Client: The target is a VOC domain-containing protein: MIKGFGGIFWRTRNLEAIKKWYSDVLQVEIEDWNGTVIKPQAGNETIFSFFSENDSYFPTEQQVMLNFQVYNLDETIKHLEQIGVPLAKKKESSEFGQFIWIEDPEGRLIELWEK

The starting binder is a nanobody, numbered sequentially along its chain: QVQLVESGGGLVQAGGSLRLSCAASGRTLSDYTIGWFRQAPGKEREIVGAIIFNIGLTYYADSVRGRVTISRDYAQNTVYLQMNSLKPEDTAVYYCAALESSYPSKTGGPEEFDYWGQGTQVTVSS

Structure prediction before any mutation:
């Protein structure tokens, strides 16, 4: 029935600012139609999962947290430092990989993951 | 409080296969990371693999990669360890363990796991 994820569509209070921020942070071009096509790469899987409403893994008032899989988290951290984007909390490591968190201009917590 | 019971161990010829089960009671595993560990005589307990139950993300140790698969059954509240191409070096007591976390960023060393089963013996003969 389901072939896979077809898209994520989000509302924003400031379209031009959010496009620029995500372009700079993710190093992708957000095009004139206000989006980009991210094609899955080898070894990339998309997880669709639920947390209970009181779980604090991400802010309880936030309905969705995006997780972007990155190629090299240390290089990503260097890039974020260069463009002035602070980490929202310290880097974490586990058997499942390495993780950092950043906050977009509208307060959304975003997870970046090197598997 | 979750309680774990392993089963499926036994004697098997080298090259054979076994499926171990970790059945949980008391709590649903949906909020847990389940680890499979093993301990051979005179050796330290080592991780074999792990699964975050609700999201299905798996990890396998290098020593067993390609030869084991971890799977889950929501209805039976059970995690399985399928082991193929068994070697005499795989002889050990196998344990399942539970950590109450669904967070991929959590460390998976044995000190992090709160609940342990009694273990099941796997013996691989040549």
């Amino acid at each position: 029935m389901i072939k896979g994820f077809g898209g994520i569509f989000w509302r924003t209070r400031n379209l031009e600012a959010i496009k620029k921020w995500y372009s700079d942070v993710l190093q992708v071009e957000i095009e004139d139609w206000n989006g980009t096509v991210i094609k899955p790469q080898a070894g990339n899987e998309t997880i669709f999962s639920f947390f209970s409403e009181n779980d604090s893994y991400f802010p309880t008032e936030q309905q969705v947290m995006l997780n972007f899989q990155v190629y090299n988290l240390d290089e990503t951290i260097k890039h974020l430092e260069q463009i002035g984007v602070p980490l929202a909390k310290k880097k974490e490591s586990s058997e499942f990989g390495q993780f950092i968190w950043i906050e977009d201009p509208e307060g959304r917590l975003i997870e970046l993951w090197e598997k | 409080q979750v309680q774990l019971v392993e089963s499926g161990g036994g004697l098997v010829q080298a090259g054979g296969s076994l499926r171990l089960s970790c059945a949980a009671s008391g709590r649903t595993l949906s909020d847990y990371t389940i680890g499979w560990f093993r301990q051979a005589p005179g050796k330290e307990r080592e991780i074999v693999g792990a699964i975050i139950f609700n999201i299905g993300l798996t990890y396998y140790a290098d020593s067993v990669r390609g030869r084991v698969t971890i799977s889950r059954d929501y209805a039976q509240n059970t995690v399985y360890l399928q082991m193929n191409s068994l070697k005499p070096e795989d002889t050990a007591v196998y344990y399942c363990a539970a950590l109450e976390s669904s967070y991929p960023s959590k460390t998976g060393g044995p000190e992090e796991f709160d609940y342990w089963g009694q273990g099941t013996q796997v013996t691989v003969s040549s």

Consultant: All structures and outcomes here are predicted by a model, and none is measured in an experiment.

Client: In the binder's CDR3, G108 makes a backbone hydrogen bond to target E95. Does G108→L make the binder less effective?

Consultant: No, it is predicted to be more effective, and this becomes the best design so far. Leucine keeps that bond and packs against target E95 and F96, probably covering surface that glycine leaves bare. Binder N54 and S105 gain hydrogen bonds, while binder T33 loses contact with target F96.

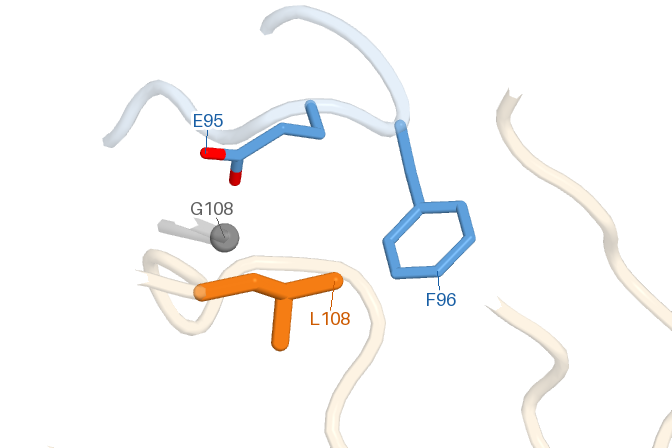
G108→L beside target E95 and F96, with the old side chain gray, the new one orange and target residues blue. The close-ups each come from a single predicted structure, whose polar contacts are dashed; the description keeps to bonds found in a majority of the models.

Client: Binder Y59, in CDR2, and L108 both lie against target E95 and F96. How would Y59→F + L108→R fare against the best design so far?

Consultant: Likely far worse, with no reliable binding pose. Losing the tyrosine hydroxyl or putting a charge beside the target's F96 ring could be responsible, but this mutant cannot separate them.

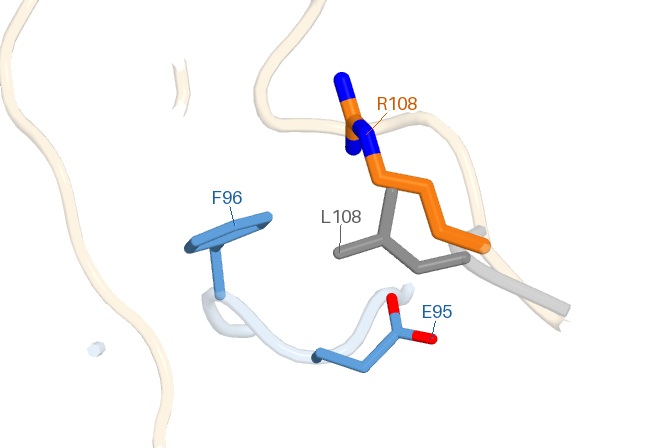
L108→R beside target E95 and F96.

Client: Binder L57, in CDR2, rests on target F96 and W113. Is L57→I a gain-of-affinity substitution?

Consultant: No, predicted affinity falls. Isoleucine keeps both partners and adds target I47, and binder T33 regains target F96, so the contacts don't explain the decline. Branching nearer the backbone may fit less comfortably here.

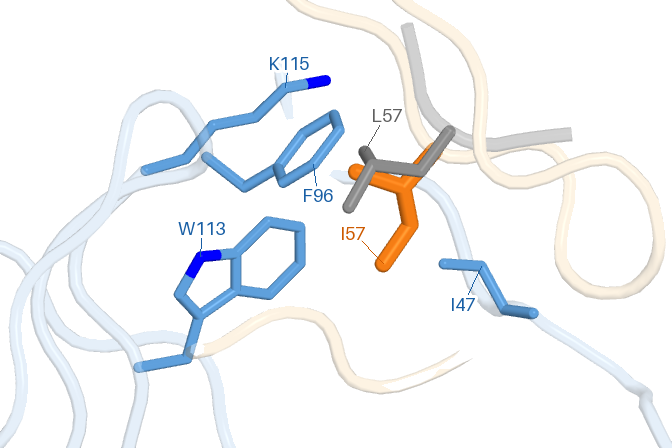
L57→I among target I47, F96, W113 and K115.

Client: Binder I55, also in CDR2, touches target I47 and S49. Does I55→L weaken binding?

Consultant: No, predicted binding strengthens, and the substitution is kept. Leucine holds on to target I47 and trades S49 for F51, plausibly a better partner for a hydrophobic side chain. The gain comes even though binder Y103 loses its packing with target F51 and its hydrogen bond to target D55.

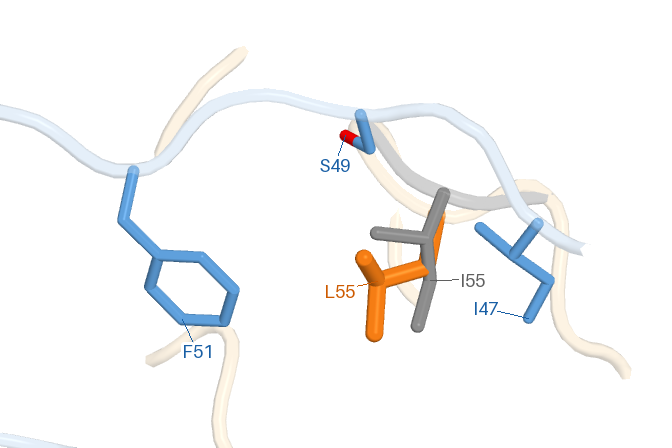
I55→L beside target I47, S49 and F51.

Client: Binder L57 sits on target F96 and W113, while T107, in CDR3, only grazes target S93, S94 and E95. How would L57→R + T107→Y compare with the best design so far?

Consultant: Likely worse. The tyrosine packs against target E95, but the arginine only skims target I47, F96 and W113. Binder N54 loses hydrogen bonds to target S49 and F50, and binder L55 leaves target I47. A charge on this hydrophobic patch may unsettle CDR2, though the tyrosine could also contribute.

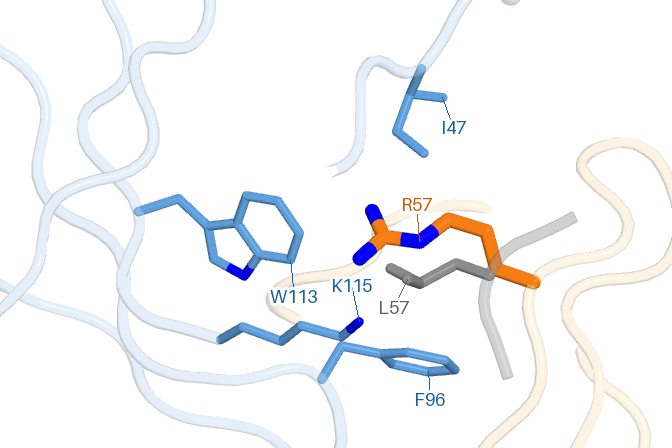
L57→R among target I47, F96, W113 and K115.

Client: Binder D31, in CDR1, just brushes target S52. Does D31→N raise affinity?

Consultant: No, predicted affinity is about the same, and the substitution is not kept. Asparagine finds no lasting partner, which suggests that the charge at this peripheral position matters little.

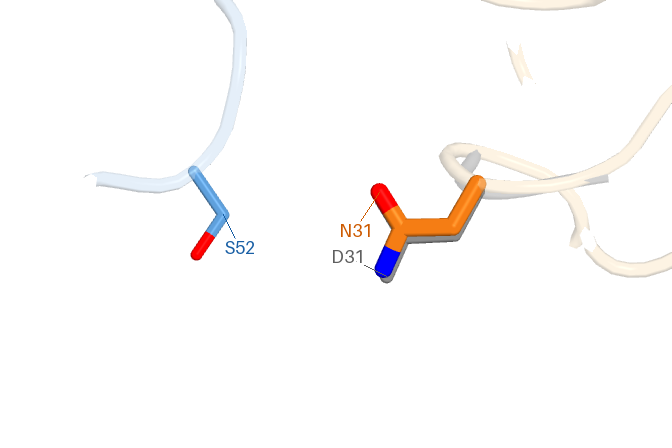
D31→N near target S52.

Client: Binder S105, in CDR3, hydrogen-bonds to target E92 and nestles against E92, F99 and W101. Does S105→G make the binder less effective?

Consultant: Yes, far less effective in the prediction, which no longer settles on a convincing pose. Glycine removes both the hydroxyl and the side-chain packing, and may loosen the loop. This small residue appears to be an anchor.

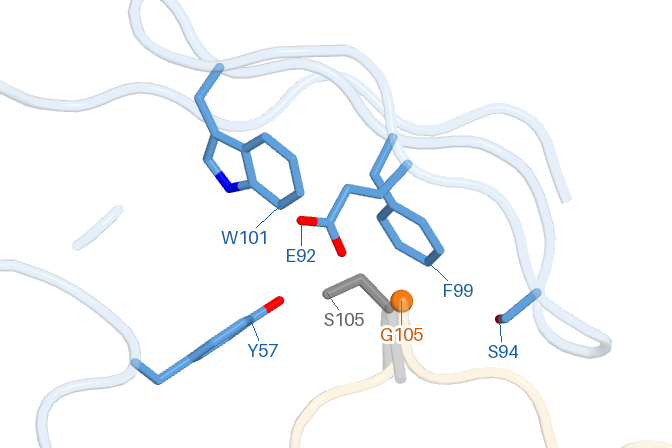
S105→G among target Y57, E92, S94, F99 and W101.

Client: Binder S102, in CDR3, touches target F51, and S105 has those contacts with target E92, F99 and W101. How would the binder fare with S102→Y + S105→T?

Consultant: Likely better than the best design so far, so both are carried forward. The tyrosine packs against target F51 and D55 and hydrogen-bonds to D55. Threonine preserves serine's contacts and adds target Y57, presumably thanks to its extra methyl group. Binder N54 gains a hydrogen bond to target S49, and binder Y103 recovers its bond to target D55. Either substitution, or both, could account for the gain.

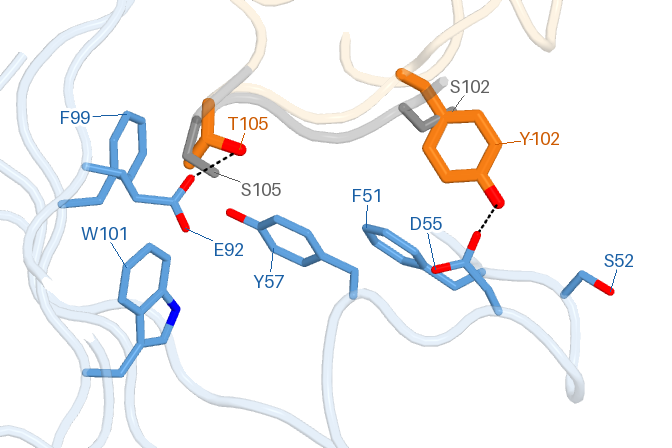
S102→Y + S105→T among target F51, S52, D55, Y57, E92, F99 and W101.

Client: Back at binder L57, against target F96 and W113, is L57→Y a gain-of-affinity substitution?

Consultant: No, predicted affinity drops sharply, and no dependable pose emerges. A rigid ring with a polar tip may not fit where leucine does. With the isoleucine result, this suggests that shape matters here as well as hydrophobicity.

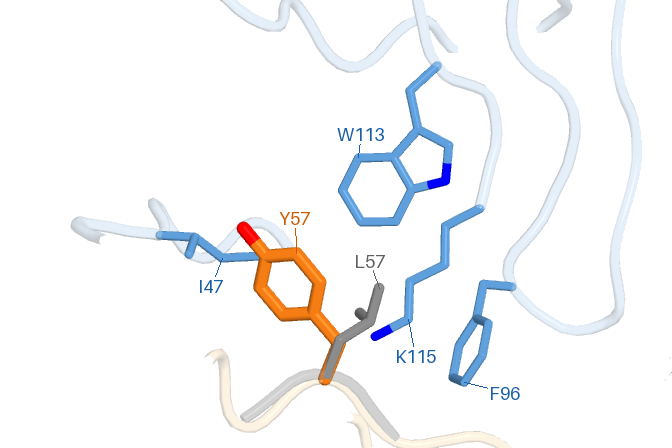
L57→Y, laid onto the earlier design's pose, among target I47, F96, W113 and K115.

Client: Binder S101, in CDR3, has no persistent contact with the target. Does S101→G weaken binding?

Consultant: Yes, predicted binding is weaker. Glycine has no steady partner either, so contacts offer no explanation. Added loop flexibility is one possibility.

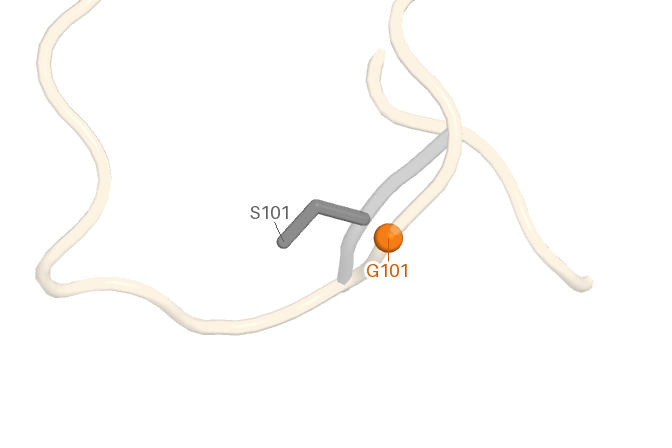
S101→G, with no target residue close enough to be drawn.

Client: Binder Y103, in CDR3, packs against target F51, D55 and Y57, hydrogen-bonding to D55 and the backbone of Y57. How would Y103→L fare?

Consultant: Likely worse than the best design so far. Leucine retains only the packing with target Y57. This partly polar site seems to suit a broad ring that can also donate a hydrogen bond, and leucine offers neither feature.

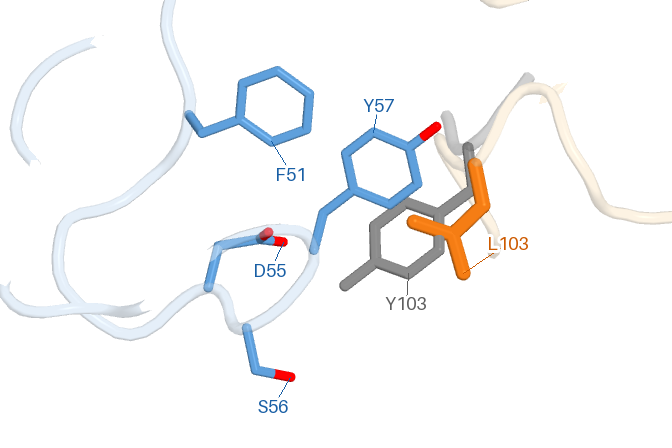
Y103→L beside target F51, D55, S56 and Y57.

Client: Binder T105 fits against target Y57, E92, F99 and W101, with a hydrogen bond to E92. Does T105→Y improve affinity?

Consultant: No, it greatly reduces predicted affinity. Tyrosine touches the same residues but loses the bond. Binder N54 also loses hydrogen bonds to target S49 and F50, and binder Y102 stops packing against target D55. The bulky ring probably shifts the binder out of its snug fit.

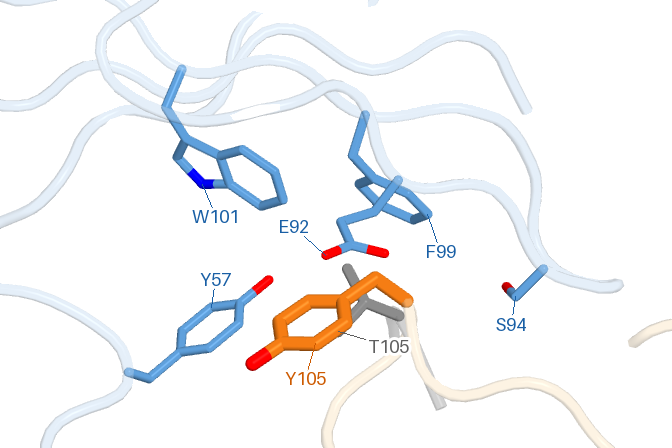
T105→Y among target Y57, E92, S94, F99 and W101.

Client: Binder Y102 and Y103 both touch target F51 and hydrogen-bond to target D55, while T105 bonds to target E92. Does Y102→S + Y103→S + T105→F make the binder less effective?

Consultant: Yes, it is predicted to be much less effective, with no trustworthy pose. The mutant removes two contacting rings and puts a large side chain without a hydroxyl at 105. Each could hurt, and their shares are unknown.

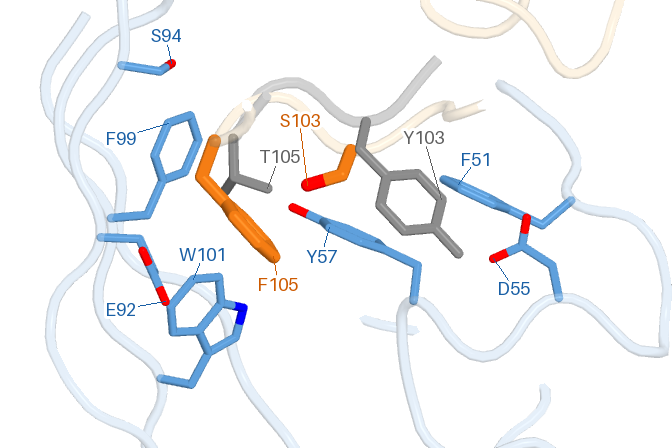
Y103→S + T105→F among target F51, D55, Y57, E92, S94, F99 and W101.

Client: In CDR2, binder I52 touches target F96, and L57 touches target F96 and W113. Binder T105 sits by target Y57, E92, F99 and W101. How would I52→T + L57→A + T105→R fare?

Consultant: Likely far worse than the best design so far, and the model cannot place it with confidence. The smaller CDR2 residues probably strip hydrophobic cover from target F96. Arginine could in principle pair with target E92, but may be too large for the site. None can be blamed alone.

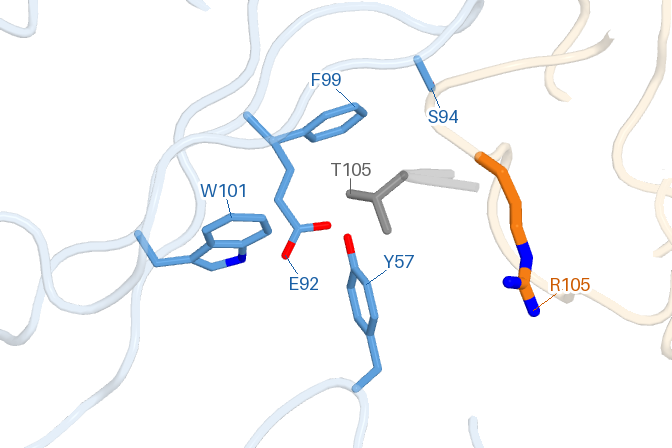
T105→R, laid onto the earlier design's pose, among target Y57, E92, S94, F99 and W101.

Client: Binder F53, in CDR2, and S101 have no steady target contacts. Binder Y103 lies against target F51, D55 and Y57, hydrogen-bonding to the latter two. Does F53→W + S101→G + Y103→W raise affinity?

Consultant: Yes, predicted affinity improves, and all three are kept. Binder W103 hydrogen-bonds to target D55 and packs against D55, S56 and Y57, while binder W53 and G101 still have no steady partners. Binder L55 packs against target F51, and binder Y102 swaps its hydrogen bond to target D55 for one to the target's S52 backbone. The larger ring at 103 is a plausible contributor, but no mutant isolates it. S101→G is unfavorable by itself, so it may be merely tolerated here.

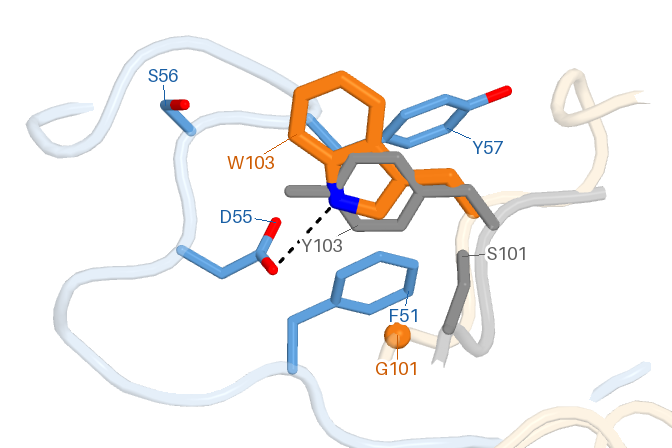
S101→G + Y103→W, shown with target F51, D55, S56 and Y57.

Client: Which design is best overall?

Consultant: This last mutant, which has a confidently modelled interface and is predicted to bind far better than the start. It carries F53→W + I55→L + S101→G + S102→Y + Y103→W + S105→T + G108→L.

Its sequence is: QVQLVESGGGLVQAGGSLRLSCAASGRTLSDYTIGWFRQAPGKEREIVGAIIWNLGLTYYADSVRGRVTISRDYAQNTVYLQMNSLKPEDTAVYYCAALEGYWPTKTLGPEEFDYWGQGTQVTVSS

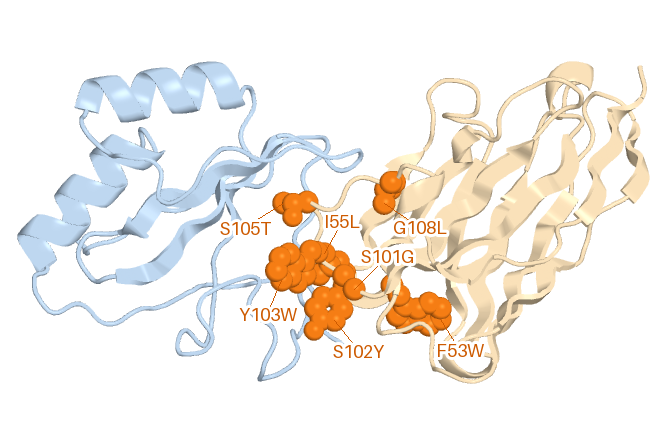
The final complex, with the target pale blue, the binder pale orange and side chains that differ from the start as orange spheres.

Client: What does this target want from a binder?

Consultant: The predictions favor hydrophobic cover around target F96, supplied by binder I52, L57, Y59 and L108. Leucine is preferred at binder 57, and also at 55, where it meets target I47 and F51. Binder N54 adds hydrogen bonds to target S49 and F50.

In CDR3, they favor aromatic hydrogen-bond donors at binder 102 and 103, near target D55. Binder 105 appears to need a small hydroxyl side chain, serine or threonine, that bonds to target E92 while fitting against F99 and W101. The backbones of binder P104 and L108 bond to target S94 and E95.

They argue against glycine or bulky residues at binder 105, isoleucine or tyrosine at 57, and loss of the ring at 103. Arginine beside target F96 also looks unfavorable, though it appears only alongside other substitutions.